Binder design against a Fundidesulfovibrio deoxyguanosinetriphosphate triphosphohydrolase-like protein

Target sequence: MRIPNRNDSLELLQSHQCDNPQRVAHSLAVAQLAMAIGQNLNARGLALDLELIEAAAILHDIRKGHPDHDRSGAELLRALDYHSTAAVVEVHTRLGGRTPAPDEPITEAEVVYIADKSYRRTNRVSIEDRYSIWKNTWKDNPERLESLTRGENRAKAVRERIEKALGQPLQDV

Starting minibinder sequence: MKTEEDYKEFVKELRELLEKYHTPEVVKYILDKGLWKHFLEKGKTPSEFLPVAIEEFFFGDWDELFVDVV

Predicted structure:
Amino acid sequence: MRIPNRNDSLELLQSHQCDNPQRVAHSLAVAQLAMAIGQNLNARGLALDLELIEAAAILHDIRKGHPDHDRSGAELLRALDYHSTAAVVEVHTRLGGRTPAPDEPITEAEVVYIADKSYRRTNRVSIEDRYSIWKNTWKDNPERLESLTRGENRAKAVRERIEKALGQPLQDV
Amino acid sequence: MKTEEDYKEFVKELRELLEKYHTPEVVKYILDKGLWKHFLEKGKTPSEFLPVAIEEFFFGDWDELFVDVV
């Protein structure tokens, strides 16, 4: 499966998001963290595809500002034959609504997912702070709060899986 | 209690605000998802909803708000 290198990924991101420099900056911050996580995990014996992590992190919001940007971004990447990158981008916000079991291998999608959840725009935040701010916006809306609680529980479970493999807190990466 | 006219007036003003900077497709998507109704029912204005819509749709994970709504 063809994976765009860093320069090709950056060029593609700019061609779709050049009018929104904050979104480009967000994508680069996420890519830097995702790469740090992946490199540390591989130093401890995992075999994550760092080229895939970097490409998917740079490109995860390539269609942000459009309806269903996960799927739309994945469709764009598939049209360019970037199928493995598209698969990560398609699930980067919610991992398809599934929480990986404790005994499953850590995936590149999880690394991109948790790096993305560690930022609001370009500001590094904890999972708890990210969801606390978000839940406050919807504090009087039980359906939205239920959805956000499910998302927070998933993010915490993925953080626990990654921290066990890292041997250190995610916030120290 | 909010009336049908209140909903129509809210949508009209919100659509005008959104159309300044967004395509009809995006405007329709935001209106159809209905998050603005929560603000109307709390006595908030379209101008108060707009920054929430921008943050959630353009910088946040809008779709995560709807995990239980297909």
């Amino acid at each position: 499966m063809r994976i765009p290198n860093r320069n090709d990924s950056l060029e593609l991101l700019q061609s779709h998001q050049c009018d929104n420099p904050q979104r480009v900056a967000h994508s680069l911050a996420v890519a830097q963290l995702a790469m740090a996580i992946g490199q540390n995990l591989n130093a401890r014996g995992l075999a994550l595809d760092l080229e895939l992590i970097e490409a998917a992190a740079i490109l995860h919001d390539i269609r942000k500002g459009h309806p269903d940007h996960d799927r739309s971004g994945a469709e764009l990447l598939r049209a360019l034959d970037y199928h493995s990158t598209a698969a990560v981008v398609e699930v980067h916000t919610r991992l398809g609504g599934r929480t990986p079991a404790p005994d499953e291998p850590i995936t590149e999608a999880e690394v991109v997912y948790i790096a993305d959840k560690s930022y609001r725009r370009t500001n590094r935040v904890s999972i708890e702070d990210r969801y606390s701010i978000w839940k406050n916006t919807w504090k009087d809306n039980p359906e939205r709060l239920e959805s956000l609680t499910r998302g927070e529980n998933r993010a915490k479970a993925v953080r626990e899986r990654i921290e066990k493999a890292l041997g250190q807190p995610l916030q120290d990466v | 209690m909010k009336t049908e006219e209140d909903y129509k007036e809210f949508v009209k003003e919100l659509r005008e605000l959104l159309e300044k900077y967004h395509t009809p497709e995006v405007v329709k998507y935001i209106l159809d998802k209905g998050l603005w109704k929560h603000f109307l029912e709390k006595g908030k204005t379209p101008s108060e909803f707009l920054p929430v819509a921008i943050e959630e749709f353009f910088f946040g994970d809008w779709d995560e708000l709807f995990v239980d709504v297909v």

All structures and binding changes described here came from a model's predictions, not from measurements.

Round 1. The V11A, F59Y variant's predicted binding paralleled that of the starting design, which remained the reference, the best design so far. Binder position 11, in helix 1, had no steady target contact with either side chain. In helix 4, binder F59 lay against target R121, and tyrosine kept that contact while also reaching target Q22. The added contact brought no evident benefit, and neither mutation was kept.

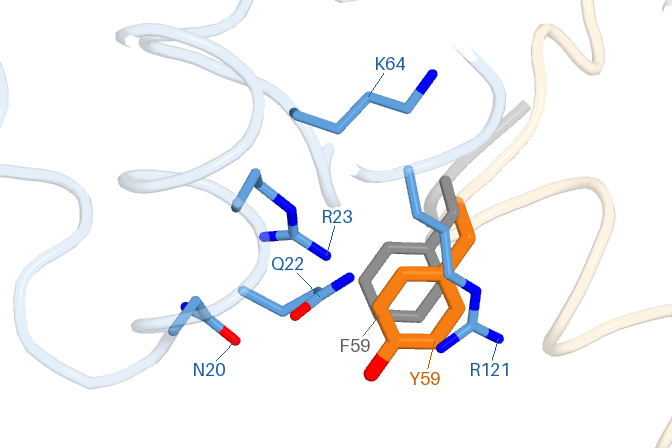
F59Y beside target N20, Q22, R23, K64 and R121, with the old side chain in gray, the new one in orange and target residues in blue. Here and below, any dashes link polar atoms that lie close in one sampled model; the description keeps to bonds found in a majority of the models.

Round 2. The modelled grip of the F59W, L65W variant loosened, and the pair was dropped. In the reference, binder F59 touched target R121, while L65, in the binder's C-terminal loop, nestled among target W134, W138, R144 and L148 and made backbone hydrogen bonds to R144 and S147. The variant could not be placed reliably on the target. Tryptophan may have been too bulky at either site.

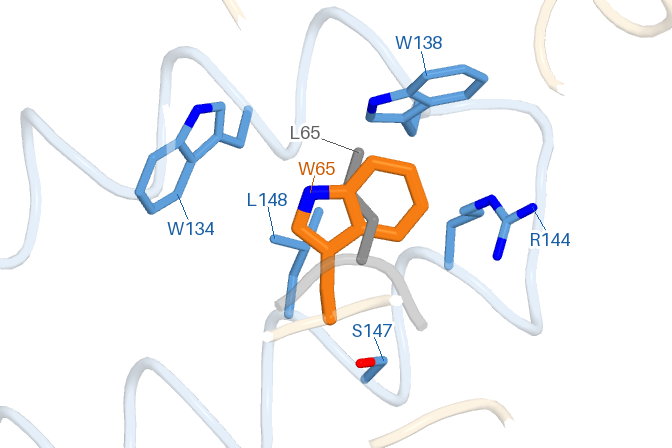
L65W among target W134, W138, R144, S147 and L148.

Round 3. F59Y with G60I was predicted to impair binding severely, so the reference stood. Binder G60, just past helix 4, had hydrogen-bonded through its backbone to target K64, and the variant had no dependable pose to compare. Since F59Y was tolerated in round 1, suspicion fell on G60I. Glycine permits backbone turns and close approaches that a branched isoleucine resists.

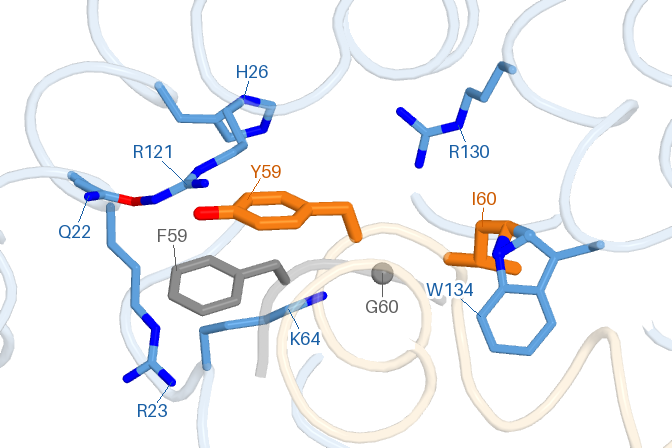
F59Y and G60I with nearby target residues, including Q22, R23, K64, R121 and R130.

Round 4. With K42N swapped in, the design was expected to bind much like the reference, and the mutation was not retained. Binder K42, in helix 3, rested against target D140, which the shorter, neutral asparagine only grazed. This suggested that the lysine contributed little at this stage, despite facing an opposite charge.

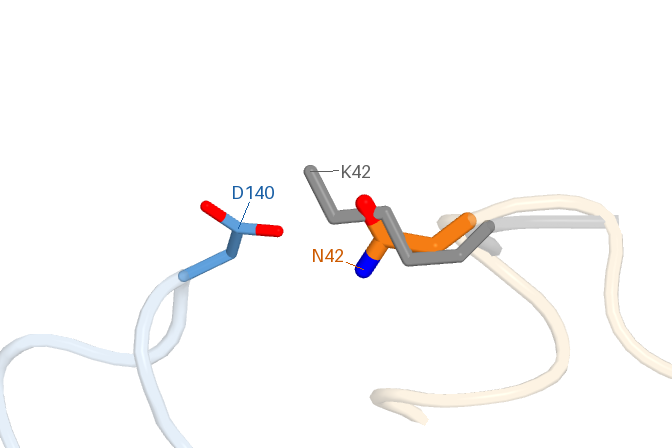
K42N opposite target D140.

Round 5. When F58L and L65F were applied, computed binding went down, and both were discarded. Binder F58, in helix 4, had leaned on target G65 and made a backbone hydrogen bond to target R23, while binder L65 occupied the patch around target W134 and W138. Both replacements were still hydrophobic, but without a trustworthy model of the complex, the loss could not be traced to either.

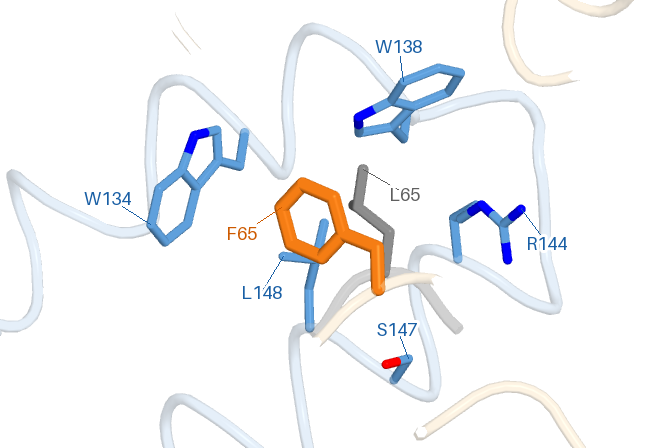
L65F near target W134, W138, R144, S147 and L148.

Round 6. The F39L, E64H variant greatly underperformed the reference in predicted binding and was set aside. Binder F39, in helix 3, had contacted target W138. In the loop, binder E64 had formed a salt bridge with target K117, hydrogen-bonded to target Y131 and lain against Y131 and W134. The variant's placement was uncertain, so losing the aromatic ring, the negative charge or both could have been responsible.

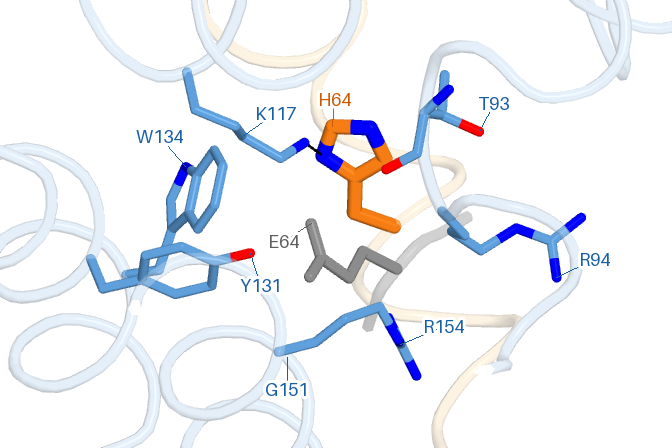
E64H among target residues including R94, K117, Y131 and W134.

Round 7. The predicted grip of the V67P variant tightened, making it the new reference. Binder V67 had only brushed target R94 and S147, whereas the proline made a backbone hydrogen bond to R94. The backbones of binder D63 and F66 also bonded to that arginine, and binder D68 met target G97, although binder F66 lost contact with target R144. Proline restricts backbone motion and may have favored a loop shape that presented its carbonyls to target R94.

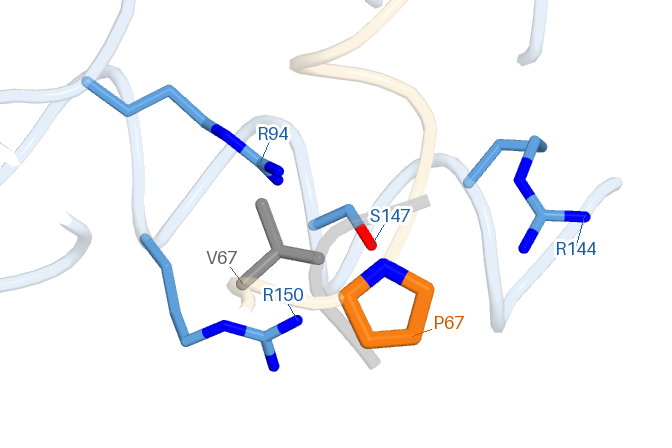
V67P alongside target R94, R144, S147 and R150.

Round 8. L17Q with E56D probably impaired binding greatly, according to the prediction, and neither was carried forward. Binder L17, in helix 1, had no lasting target contact, while E56, in helix 4, hydrogen-bonded to target W134. No reliable bound arrangement emerged. Aspartate may have been too short to reach the tryptophan, or the polar glutamine may have disturbed the binder's own fold.

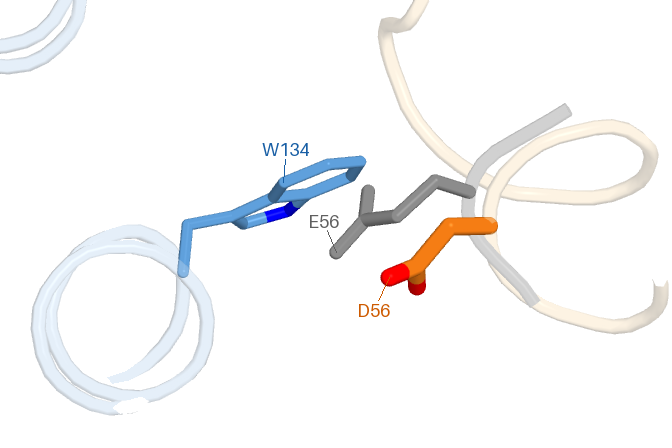
E56D next to target W134.

Round 9. With F58D and L65F swapped in, the design ended up a stronger predicted binder and became the reference. Binder D58 gave up the contact with target G65, but kept the backbone hydrogen bond to target R23 and added a salt bridge to it. Binder F65 retained the leucine's contacts with target W138, L148 and R144 and also reached W134. Elsewhere, binder E56 paired with target R120 and binder F59 met target R23, while binder E64 lost contact with target R94 and binder D68 lost its salt bridge to target R150. L65F had also been part of the losing pair in round 5, which hinted that the new charge pair mattered, though the loop had since acquired P67 and neither mutation was tested alone.

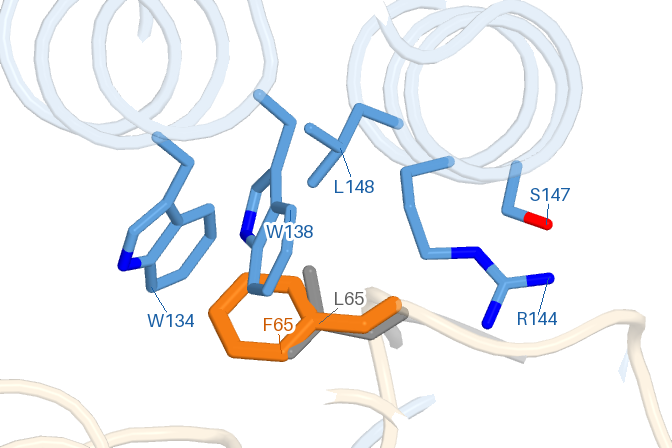
L65F with target W134, W138, R144, S147 and L148 around it.

Round 10. Once H22Y and L35S were applied, modelled binding fell sharply, and the reference was unchanged. Binder loop position 22 made no consistent target contact before or after. Binder L35, in helix 3, had touched both target W138 and R144, but serine reached only W138. Among other shifts, binder F65 lost target W138 and binder E64 stopped packing against target Y131, though it gained a salt bridge to target R154. The small polar serine plausibly undermined the hydrophobic cluster, but an effect of H22Y on the fold could not be excluded.

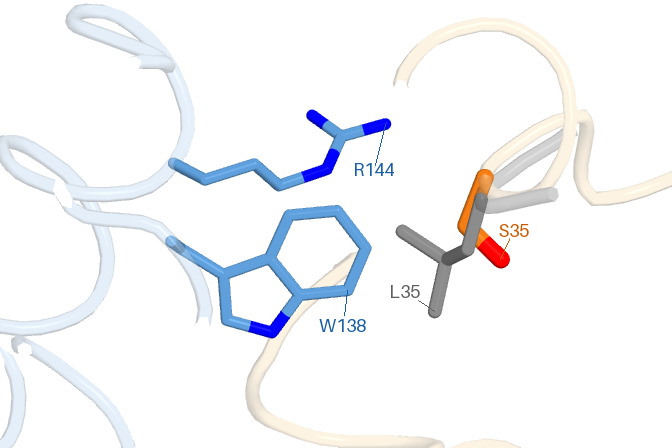
L35S facing target W138 and R144.

Round 11. The E64L variant's computed binding fell far short of the reference, so the glutamate stayed. Leucine preserved the packing against target Y131 and W134 but could form neither the salt bridge to target K117 nor the hydrogen bond to Y131. A regained salt bridge between binder D68 and target R150 did not compensate. As a single mutation, this was good evidence that the site depended on the carboxylate's polar interactions.

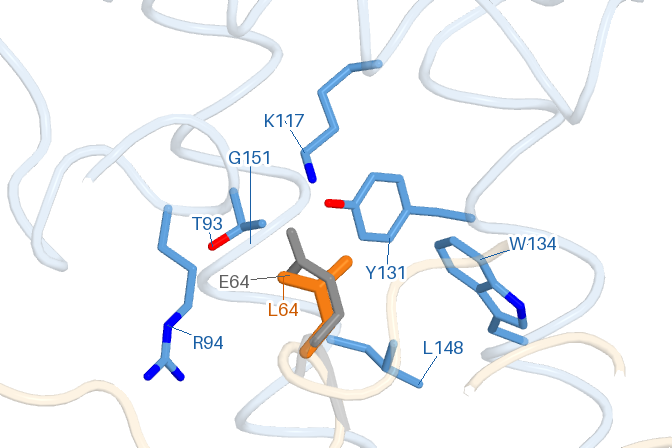
E64L amid target residues including K117, Y131, W134 and L148.

Round 12. The F59Y, V69E variant's grip tightened in the model, and both mutations entered the reference. Binder Y59 kept the phenylalanine's contacts with target Q22, R23 and R121, and added packing and a hydrogen bond to target N20. Near the binder's C-terminus, V69 had skimmed target R71, R94 and G96, and E69 skimmed only R94. Binder P51 gained contact with target W134, while binder D63 lost its backbone bond to target R94. F59Y had brought no gain in round 1, so either the N20 bond relied on the intervening mutations, or E69 helped through attraction to nearby arginines, or perhaps both.

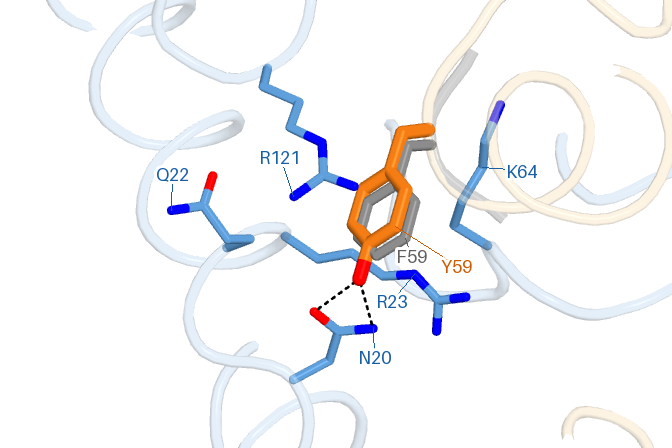
F59Y near target N20, Q22, R23, K64 and R121.

Round 13. L35W with D68Y was predicted to impair binding heavily, and the pair was rejected. Binder L35 had sat against target W138 and R144. In the loop, binder D68 had formed salt bridges with target R94, R150 and R154 and touched target G97. The variant had no convincing pose, but removing an acid from this arginine cluster and crowding target W138 with a larger ring were both plausible causes.

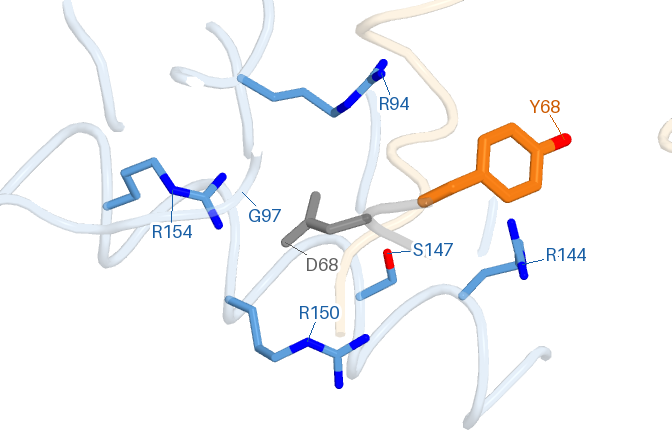
D68Y among target residues including R94, G97, R150 and R154.

Round 14. Swapping in E56L and D63A gave a stronger binder by prediction, and it took over as the reference. Binder L56 traded a salt bridge to target R120 and a hydrogen bond to target W134 for nonpolar contact with both W134 and W138. Binder D63 had been close to the target's acidic D68 and D70, whereas alanine removed that like charge, settled against target R94 and restored the backbone bond to it. Binder V52 and E55 gained contacts with the target tryptophans and the binder K33 backbone bonded to target R144, while binder H38 lost target N141 and binder P51 lost target W134. Better coverage of the tryptophans and reduced repulsion could each have contributed.

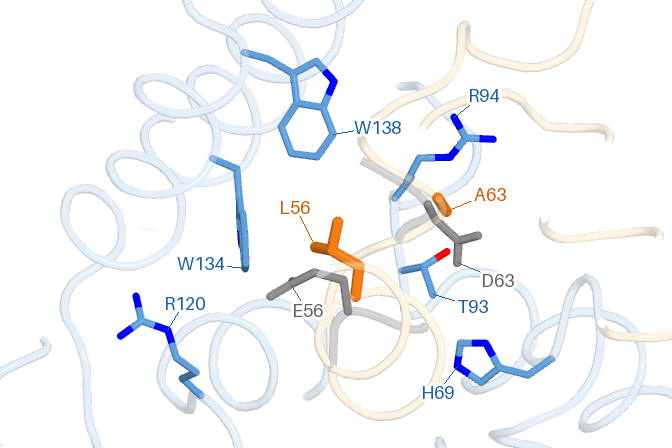
E56L and D63A with target H69, T93, R94, R120, W134 and W138.

Round 15. With E64H and F65Q applied, expected binding dropped steeply, and neither was adopted. Binder H64 hydrogen-bonded to target D116 and K117 and, through its backbone, to Y131, but the salt bridge to K117 was gone. Binder Q65 still touched target W134 and L148, but replaced packing on W138 with a hydrogen bond and lost the backbone bond to target R144. Binder K33 also lost its bond to R144, and binder H38 and F39 parted from target T137. The new polar contacts appeared to be poor substitutes for a charge pair and an aromatic ring, consistent with round 11 at position 64.

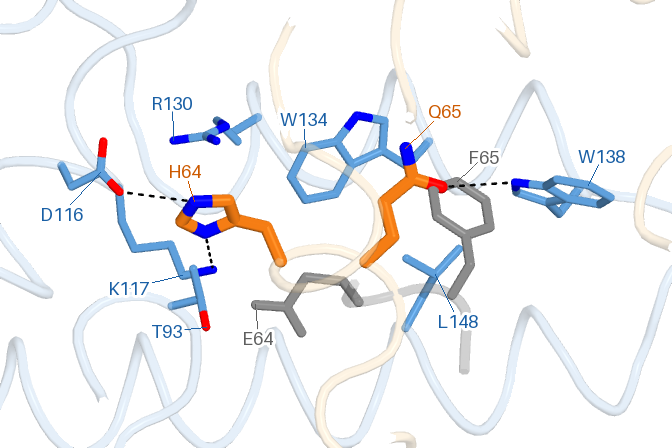
E64H and F65Q with target residues including D116, K117, W134, W138 and L148.

The best design was the reference from round 14, carrying E56L, F58D, F59Y, D63A, L65F, V67P and V69E. It was predicted to bind far better than the start, and its interface was modelled with confidence.

Final sequence: MKTEEDYKEFVKELRELLEKYHTPEVVKYILDKGLWKHFLEKGKTPSEFLPVAIELFDYGDWAEFFPDEV

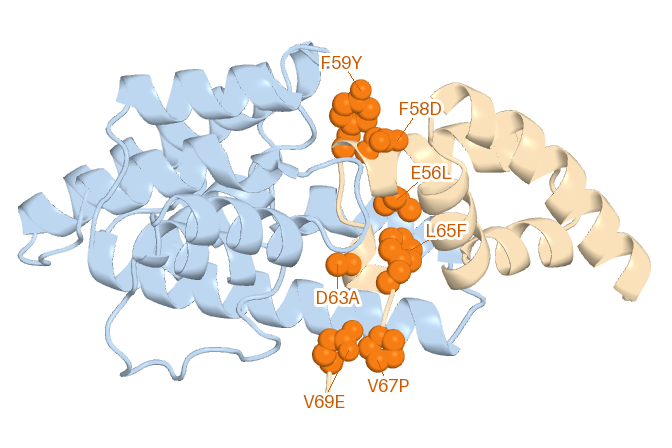
The whole final complex, with the target in pale blue, the binder in pale orange and side chains that differ from the start as orange spheres.

The predictions favored a binder whose helix 4 and C-terminal loop set acids against the target's basic residues. The firmest case was binder E64, facing target K117 and Y131. Binder D58 paired with target R23, binder D68 with target R94, R150 and R154, and binder D61, which was never varied, with target K117 and R130. Around target W134 and W138, the favored binder side chains were hydrophobic: L35, F39, L56 and F65, although each was tested only alongside another mutation. Binder P67 and A63 offered backbone hydrogen bonds to target R94, and binder Y59 suited the surface around target N20.

The clearest thing to avoid was losing the acid at binder position 64. Paired mutations also argued against replacing binder G60 with a branched residue, removing the charge at 68, putting serine or tryptophan at 35, aspartate at 56, or glutamine or tryptophan at 65, and leaving an acid at 63 beside the target's own acids.